# Mutating a minibinder against AdhR

A tyrosine, its ring able both to hydrogen-bond and to make nonpolar contact, sits among charged helical residues at the site examined here on AdhR, an HTH-type transcriptional regulator.

Target sequence: MATYTPAETAARSGFSIDTLRYYEREGILPAVPRTPGGHRAYSDAELGLLEFLKCLRETGMPVERLRRYGQLCQVEDSVPERIALLEEHAEAVERQLAEVLAQQQRLAEKLAWYRSLG

Starting minibinder, 74 residues: MTLDEWIKLFMELLKERGFDGIFSAFEAEQILIKFGFRYVDENDVDPDKAKTPEIVEKIVDDYVEEYEKEEAER

The two are predicted to dock like this:
Amino acid sequence: MATYTPAETAARSGFSIDTLRYYEREGILPAVPRTPGGHRAYSDAELGLLEFLKCLRETGMPVERLRRYGQLCQVEDSVPERIALLEEHAEAVERQLAEVLAQQQRLAEKLAWYRSLG
Amino acid sequence: MTLDEWIKLFMELLKERGFDGIFSAFEAEQILIKFGFRYVDENDVDPDKAKTPEIVEKIVDDYVEEYEKEEAER
């Protein structure tokens, strides 16, 4: 099983080492195994989870909700609650997308106006 | 203060300096960390004792100074 140092994990995931430690402490990430020397050893499983967490953060999920999601992942029979939390976020993302599309349309109208001058 | 509240404070201070609407909360968090804000210390001890609004304000000042320096070099 391939493992990565904290520095390699930060580089691949786009999170700082500080964030990786915080996520572990807060239960957003499960406890990360240690090498015999005591250093954190991240696996492809942690990288996959981090990709998902970055998606949530980049689309606007507050850290507090991310913490709640991570806590739910530690609880048996929590799949319905996890789904509900992610569905709420997906609805917020849909609203963000609608706003971007509206502004894209405004830009297109302005470009058409400029092109009509030349 | 929660991490989200520190991020919001940073974004509000940036807005006062004319940097409104440029950064998502995640981007703001990344800038905070880049300029020295830590919510976990080197040994996983809680750094909340060291966090103050003055530290965040200094980071805002440092960011604005760096931004203006880079703009002057373009």

All structures and binding outcomes below are computed predictions, not measurements. Each design is built from the best one so far, the incumbent, and compared with it.

## 1. V40A

The V40A variant is predicted to bind as well as the starting design, which remains the incumbent. Neither can be placed reliably on the target, so this shortened side chain in binder helix 2 has no contacts to interpret.

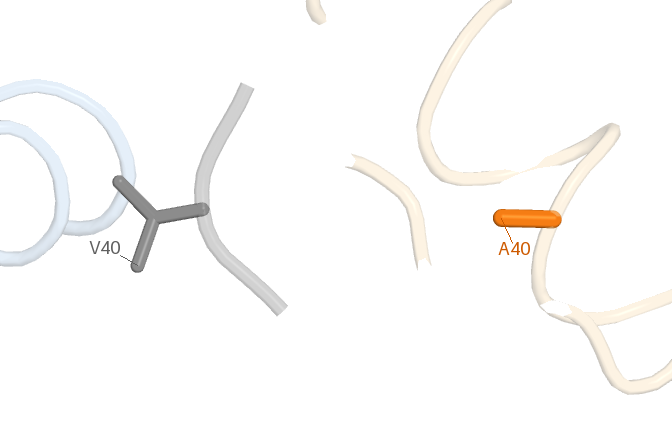
V40A, with the old binder overlaid on the new pose, in close-up colours of gray for old side chains, orange for new and blue for target residues, none of which is near enough to draw here. Each close-up shows one of several predicted models, with close polar atoms joined by dashes; the description keeps to bonds found in a majority of the models.

## 2. Q30Y and R38H

Q30Y with R38H seems, in the model, to hurt binding, and both are dropped. Each puts a ring into helix 2, but the binder's placement remains uncertain and contacts offer no explanation.

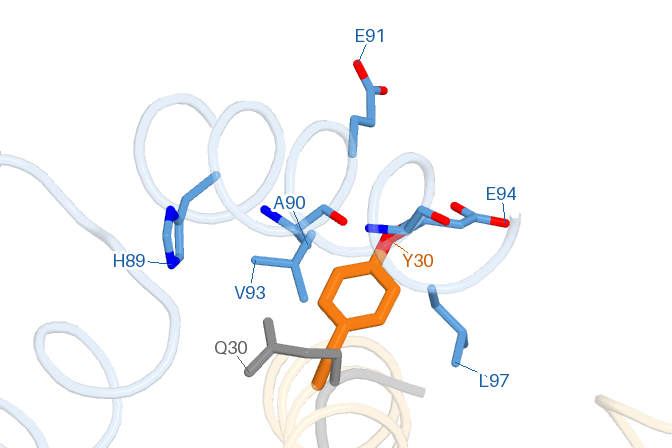
Q30Y, with the old binder overlaid on the new pose, near target His89, Val93, Glu94 and Leu97.

## 3. A25E

With A25E, predicted binding rises, and the mutation is kept. A credible pose now emerges, in which the new helix 2 glutamate grazes target Arg57. Attraction between opposite charges may help orient the binder, although so light a contact is thin evidence.

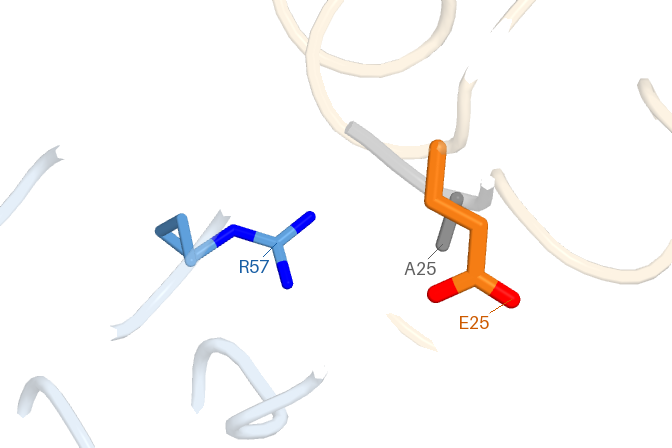
A25E beside target Arg57.

## 4. F26I, Q30N and P47F

The variant with F26I, Q30N and P47F is the stronger predicted binder and becomes the incumbent. Binder Ile26 rests against target Phe15, Lys54, Arg57 and Glu58, as the phenylalanine did. The shorter amide of Asn30 keeps the glutamine's hydrogen bonds to the backbone of target Gly14 and Ser16, adding one to Thr19 and packing against Ser16.

In the binder's loop, Pro47 brushed target Arg25, whereas Phe47 has no persistent contact yet. Binder Glu25 gains a salt bridge to Arg57, while Glu29 stops packing against that arginine. No single mutation can be credited.

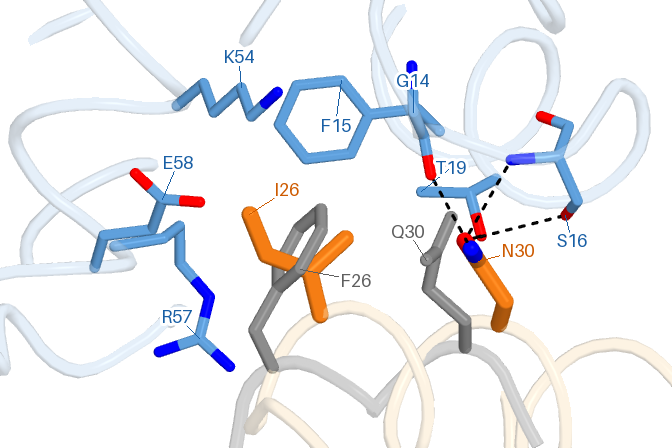
F26I and Q30N with target Gly14, Phe15, Ser16, Thr19, Lys54, Arg57 and Glu58.

## 5. F37Y and V40A

Carrying F37Y and V40A, the binder is expected to be stronger than the incumbent, and both are retained. Binder Phe37 had no lasting contact, but Tyr37 lies against target Asp18, Arg21 and Tyr22. Binder Asp48 also gains a salt bridge to target Arg25. Position 40 stays off the interface, which points to the tyrosine without isolating it.

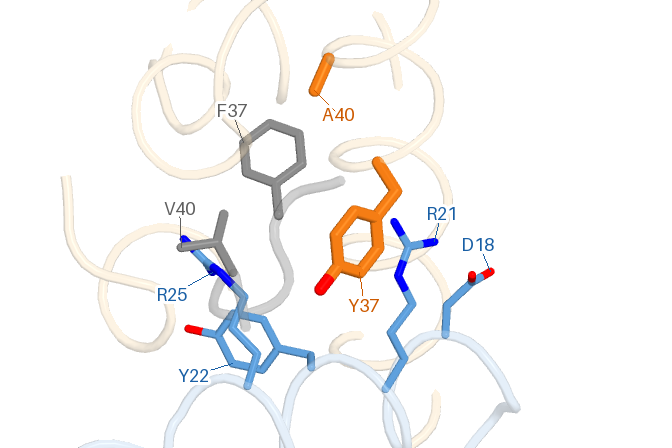
F37Y and V40A, with the old binder overlaid on the new pose, and target Asp18, Arg21, Tyr22 and Arg25.

## 6. V56G

Next to the incumbent, the V56G variant is predicted to bind better and replaces it. Neither valine nor glycine at this helix 3 position holds a target contact, so the interface does not explain the gain.

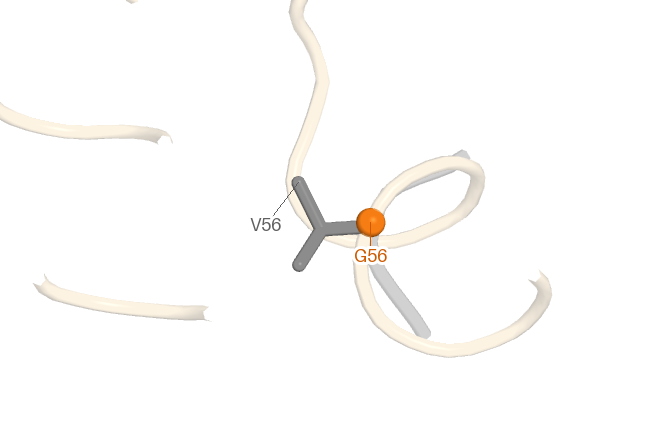
V56G, with no target residue near enough to draw.

## 7. E29D, N30W and Y37D

Together, E29D, N30W and Y37D appear to hurt predicted binding severely and are discarded. The model no longer settles on a pose. Binder Glu29 had hydrogen-bonded to target Tyr23 and formed a salt bridge with Arg57, partners that aspartate may be too short to reach. Tryptophan replaces the small, hydrogen-bonding Asn30 with bulk, and Asp37 puts a negative charge where a ring met target Asp18. Any of these could be responsible.

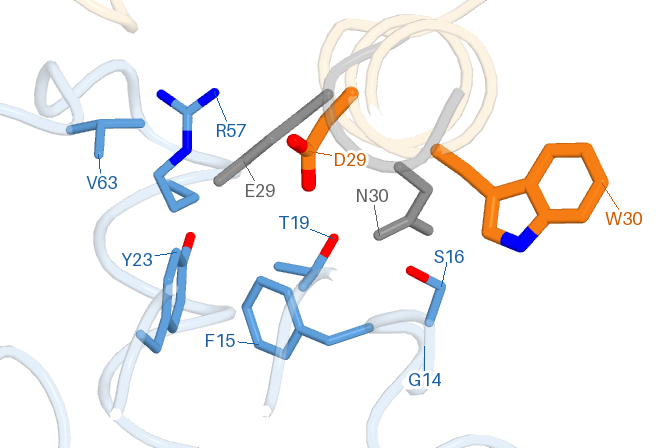
N30W and E29D, overlaid on the earlier pose, with target Gly14, Phe15, Ser16, Thr19, Tyr23 and Arg57.

## 8. L3I, E29M and Y37F

With L3I, E29M and Y37F, modelled binding holds about steady, and the incumbent stays. In binder helix 1, Ile3 meets target Tyr22 and Val63 as leucine did, and Phe37 keeps the tyrosine's partners. Met29 gives up the glutamate's polar bonds to Tyr23 and Arg57 for nonpolar contact with Tyr22 and Val63. Gains and losses may be cancelling.

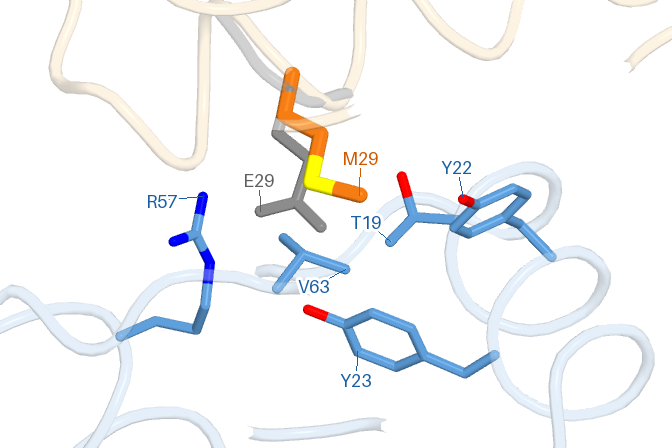
E29M with target Thr19, Tyr22, Tyr23, Arg57 and Val63.

## 9. I26F and E29M

The I26F and E29M variant is the weaker predicted binder and is set aside. The larger Phe26 keeps target Phe15 and reaches Gly14, Lys54 and Glu58, but leaves Arg57. Met29 touches Phe15, Tyr23 and Arg57 without polar bonds. Binder Glu25 also loses its salt bridge, and Asn30 a hydrogen bond to Ser16. Extra packing apparently fails to compensate, with neither acid now paired to Arg57.

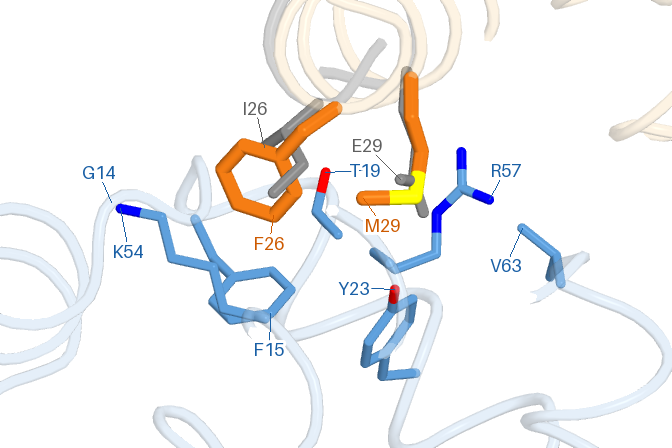
I26F and E29M with target Gly14, Phe15, Tyr23, Lys54 and Arg57.

## 10. L3N and E29I

Carrying L3N and E29I, the binder is predicted to be far weaker, with no dependable pose, and neither mutation is kept. Asparagine is a poor chemical match for the nonpolar surface of target Tyr22 and Val63. Isoleucine cannot reproduce the glutamate's bonds to Tyr23 and Arg57.

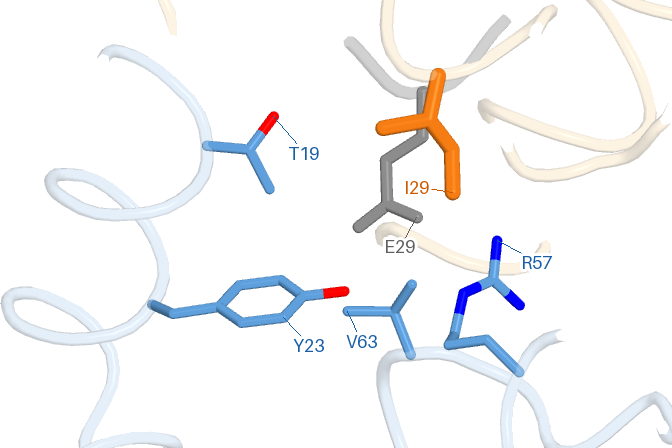
E29I, overlaid on the earlier pose, with target Thr19, Tyr23, Arg57 and Val63.

## 11. E29I, K34N and F47Q

Against the incumbent, the variant with E29I, K34N and F47Q binds far worse in the model and is rejected. Its placement is unresolved. Besides the binder's Glu29, it gives up Lys34, which skimmed target Asp18, and Phe47, which by now leans on target Tyr22. The shared E29I is a suspect in both this decline and the previous one, but is never tested alone.

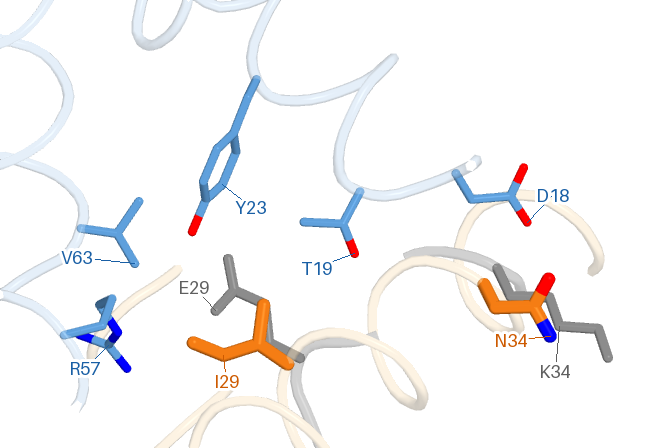
E29I and K34N with target Asp18, Thr19, Tyr23, Arg57 and Val63.

## 12. I22V, E29M and N30M

I22V, E29M and N30M seem highly damaging to predicted binding and are not carried forward. Again, no reliable pose is found. Binder Ile22, in a loop, had no regular target contact. E29M left a pose intact in designs 8 and 9, so the added loss of Asn30's hydrogen bonds to target Gly14, Ser16 and Thr19 is a plausible cause.

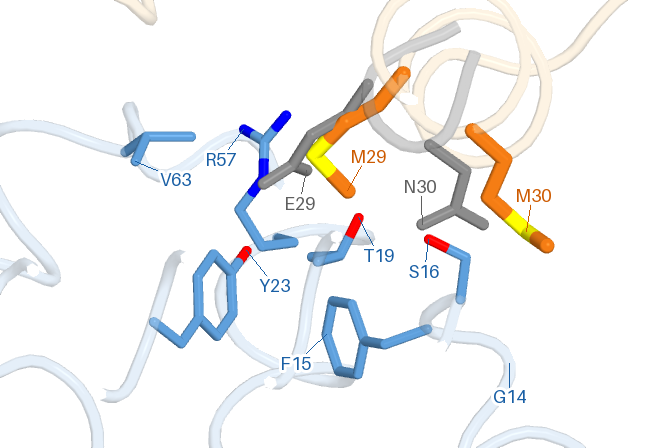
N30M and E29M, overlaid on the earlier pose, with target Gly14, Phe15, Ser16, Thr19, Tyr23 and Arg57.

## 13. L3I and Y37F

With L3I and Y37F, computed binding rises, giving a new incumbent. Binder Ile3 adds target Glu64 to its contacts with Tyr22 and Val63. Phe37 holds Asp18, Arg21 and Tyr22, so the hydroxyl appears dispensable. Binder Glu25 and Lys34 now press against target Arg57 and Asp18, respectively, although binder Asp48 approaches the like-charged target Glu26.

Design 8 differs only by E29M and brought no gain, so glutamate is favored over methionine at position 29.

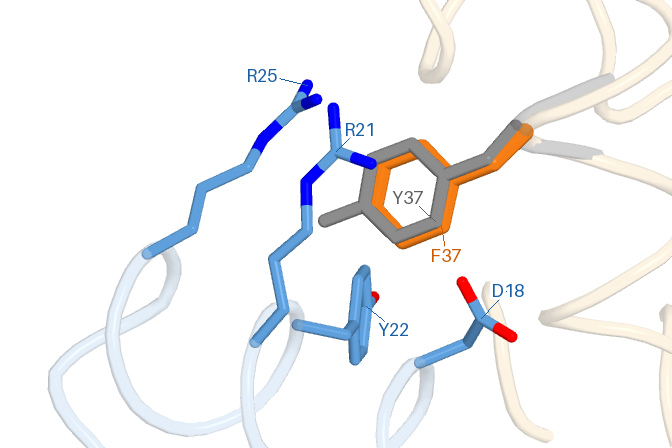
Y37F with target Asp18, Arg21, Tyr22 and Arg25.

## 14. W6M and F35Y

The variant with W6M and F35Y is the weaker binder by prediction and is abandoned. These positions, in binder helices 1 and 2, have no sustained target contact before or after. An effect on the binder's own fold is possible, but the contacts do not show it.

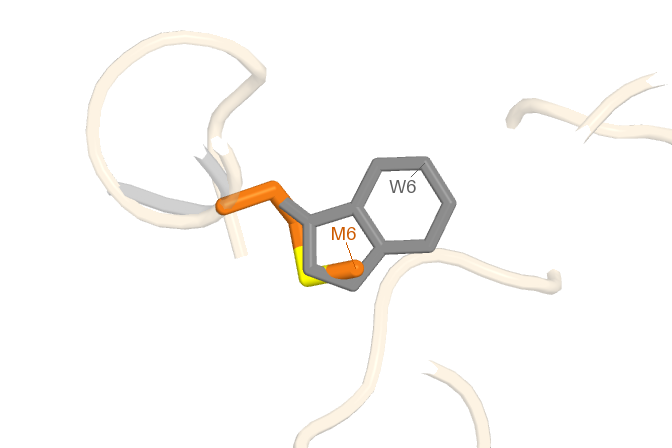
W6M, with no target residue near enough to draw.

## 15. I3K, I33L and F47R

Carrying I3K, I33L and F47R, the binder is expected to be much weaker, and the incumbent stands. The pose becomes uncertain. All three original side chains lay against target Tyr22, with Ile33 also meeting Asp18 and Thr19. Two become charged and the third changes its branching, which probably disrupts the nonpolar cluster around that ring.

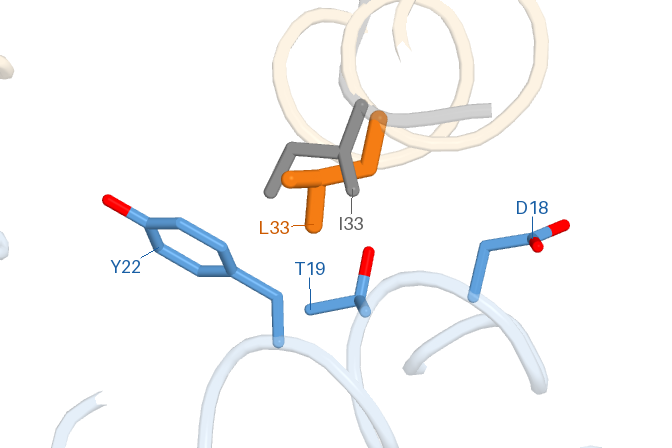
I33L, overlaid on the earlier pose, with target Asp18, Thr19 and Tyr22.

## 16. K15A, V45I and Y63F

Next to the incumbent, the variant with K15A, V45I and Y63F is predicted to bind better, and all three are adopted. They lie in binder helix 1, a loop and helix 3, respectively. None engages the target consistently in either form, leaving the improvement unexplained.

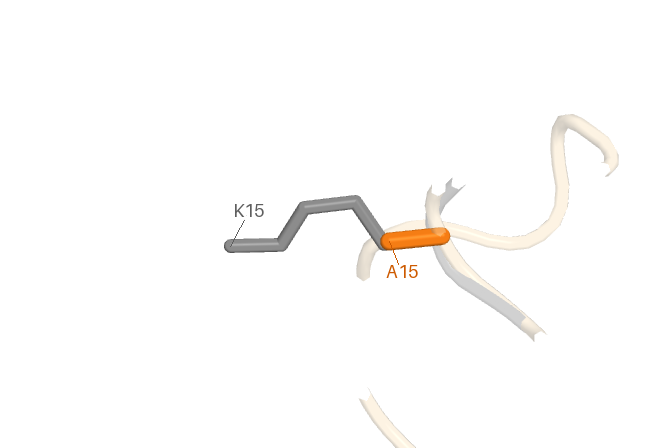
K15A, with no target residue near enough to draw.

## 17. N30Q and F47I

N30Q with F47I seems to lower predicted binding, and the pair is dropped. Binder Gln30 preserves the hydrogen bonds to target Gly14, Ser16 and Thr19 but loses packing against Ser16. Ile47 touches target Arg25 instead of Tyr22. Either change could outweigh the contact that binder Ile26 gains with target Lys54.

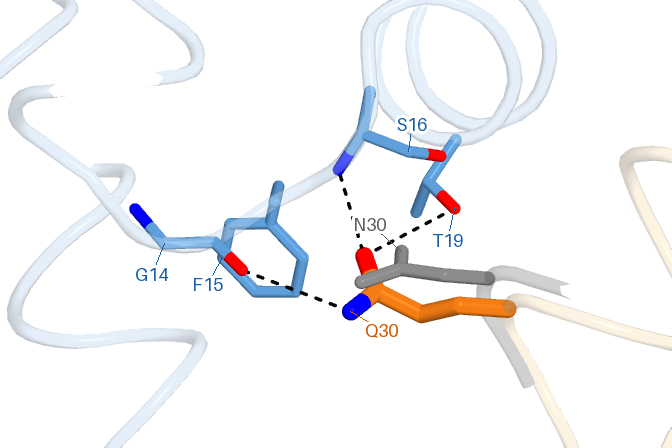
N30Q with target Gly14, Phe15, Ser16 and Thr19.

## What the target favors

Design 16 is the best overall, with a confidently modelled interface and far better predicted binding than the start.

Final sequence: MTIDEWIKLFMELLAERGFDGIFSEIEAENILIKFGFRYADENDIDFDKAKTPEIGEKIVDDFVEEYEKEEAER

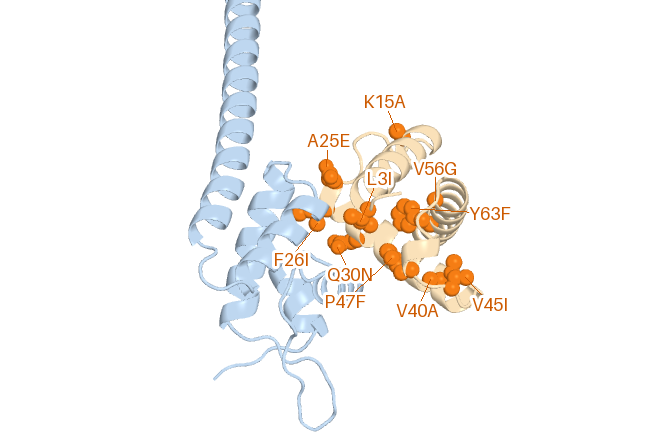
The final complex, with the target pale blue, the binder pale orange and side chains that differ from the start as orange spheres.

The predictions favor nonpolar side chains around target Tyr22, supplied by binder Ile3, Ile33, Phe37 and Phe47, with Ile26 against target Phe15. They favor acids facing the target's arginines: Glu25 and Glu29 at Arg57, and Asp46 and Asp48 at Arg25. Glu29 also hydrogen-bonds to target Tyr23. A compact amide, Asn30, suits target Thr19 and the loop backbone of Gly14 and Ser16, while binder Asp4 bonds to the backbone of target Val63 and Glu64.

The changes to avoid, inferred mostly from combined mutations, are replacing Glu29, enlarging Asn30, and putting polar or charged side chains at binder positions 3, 37 or 47.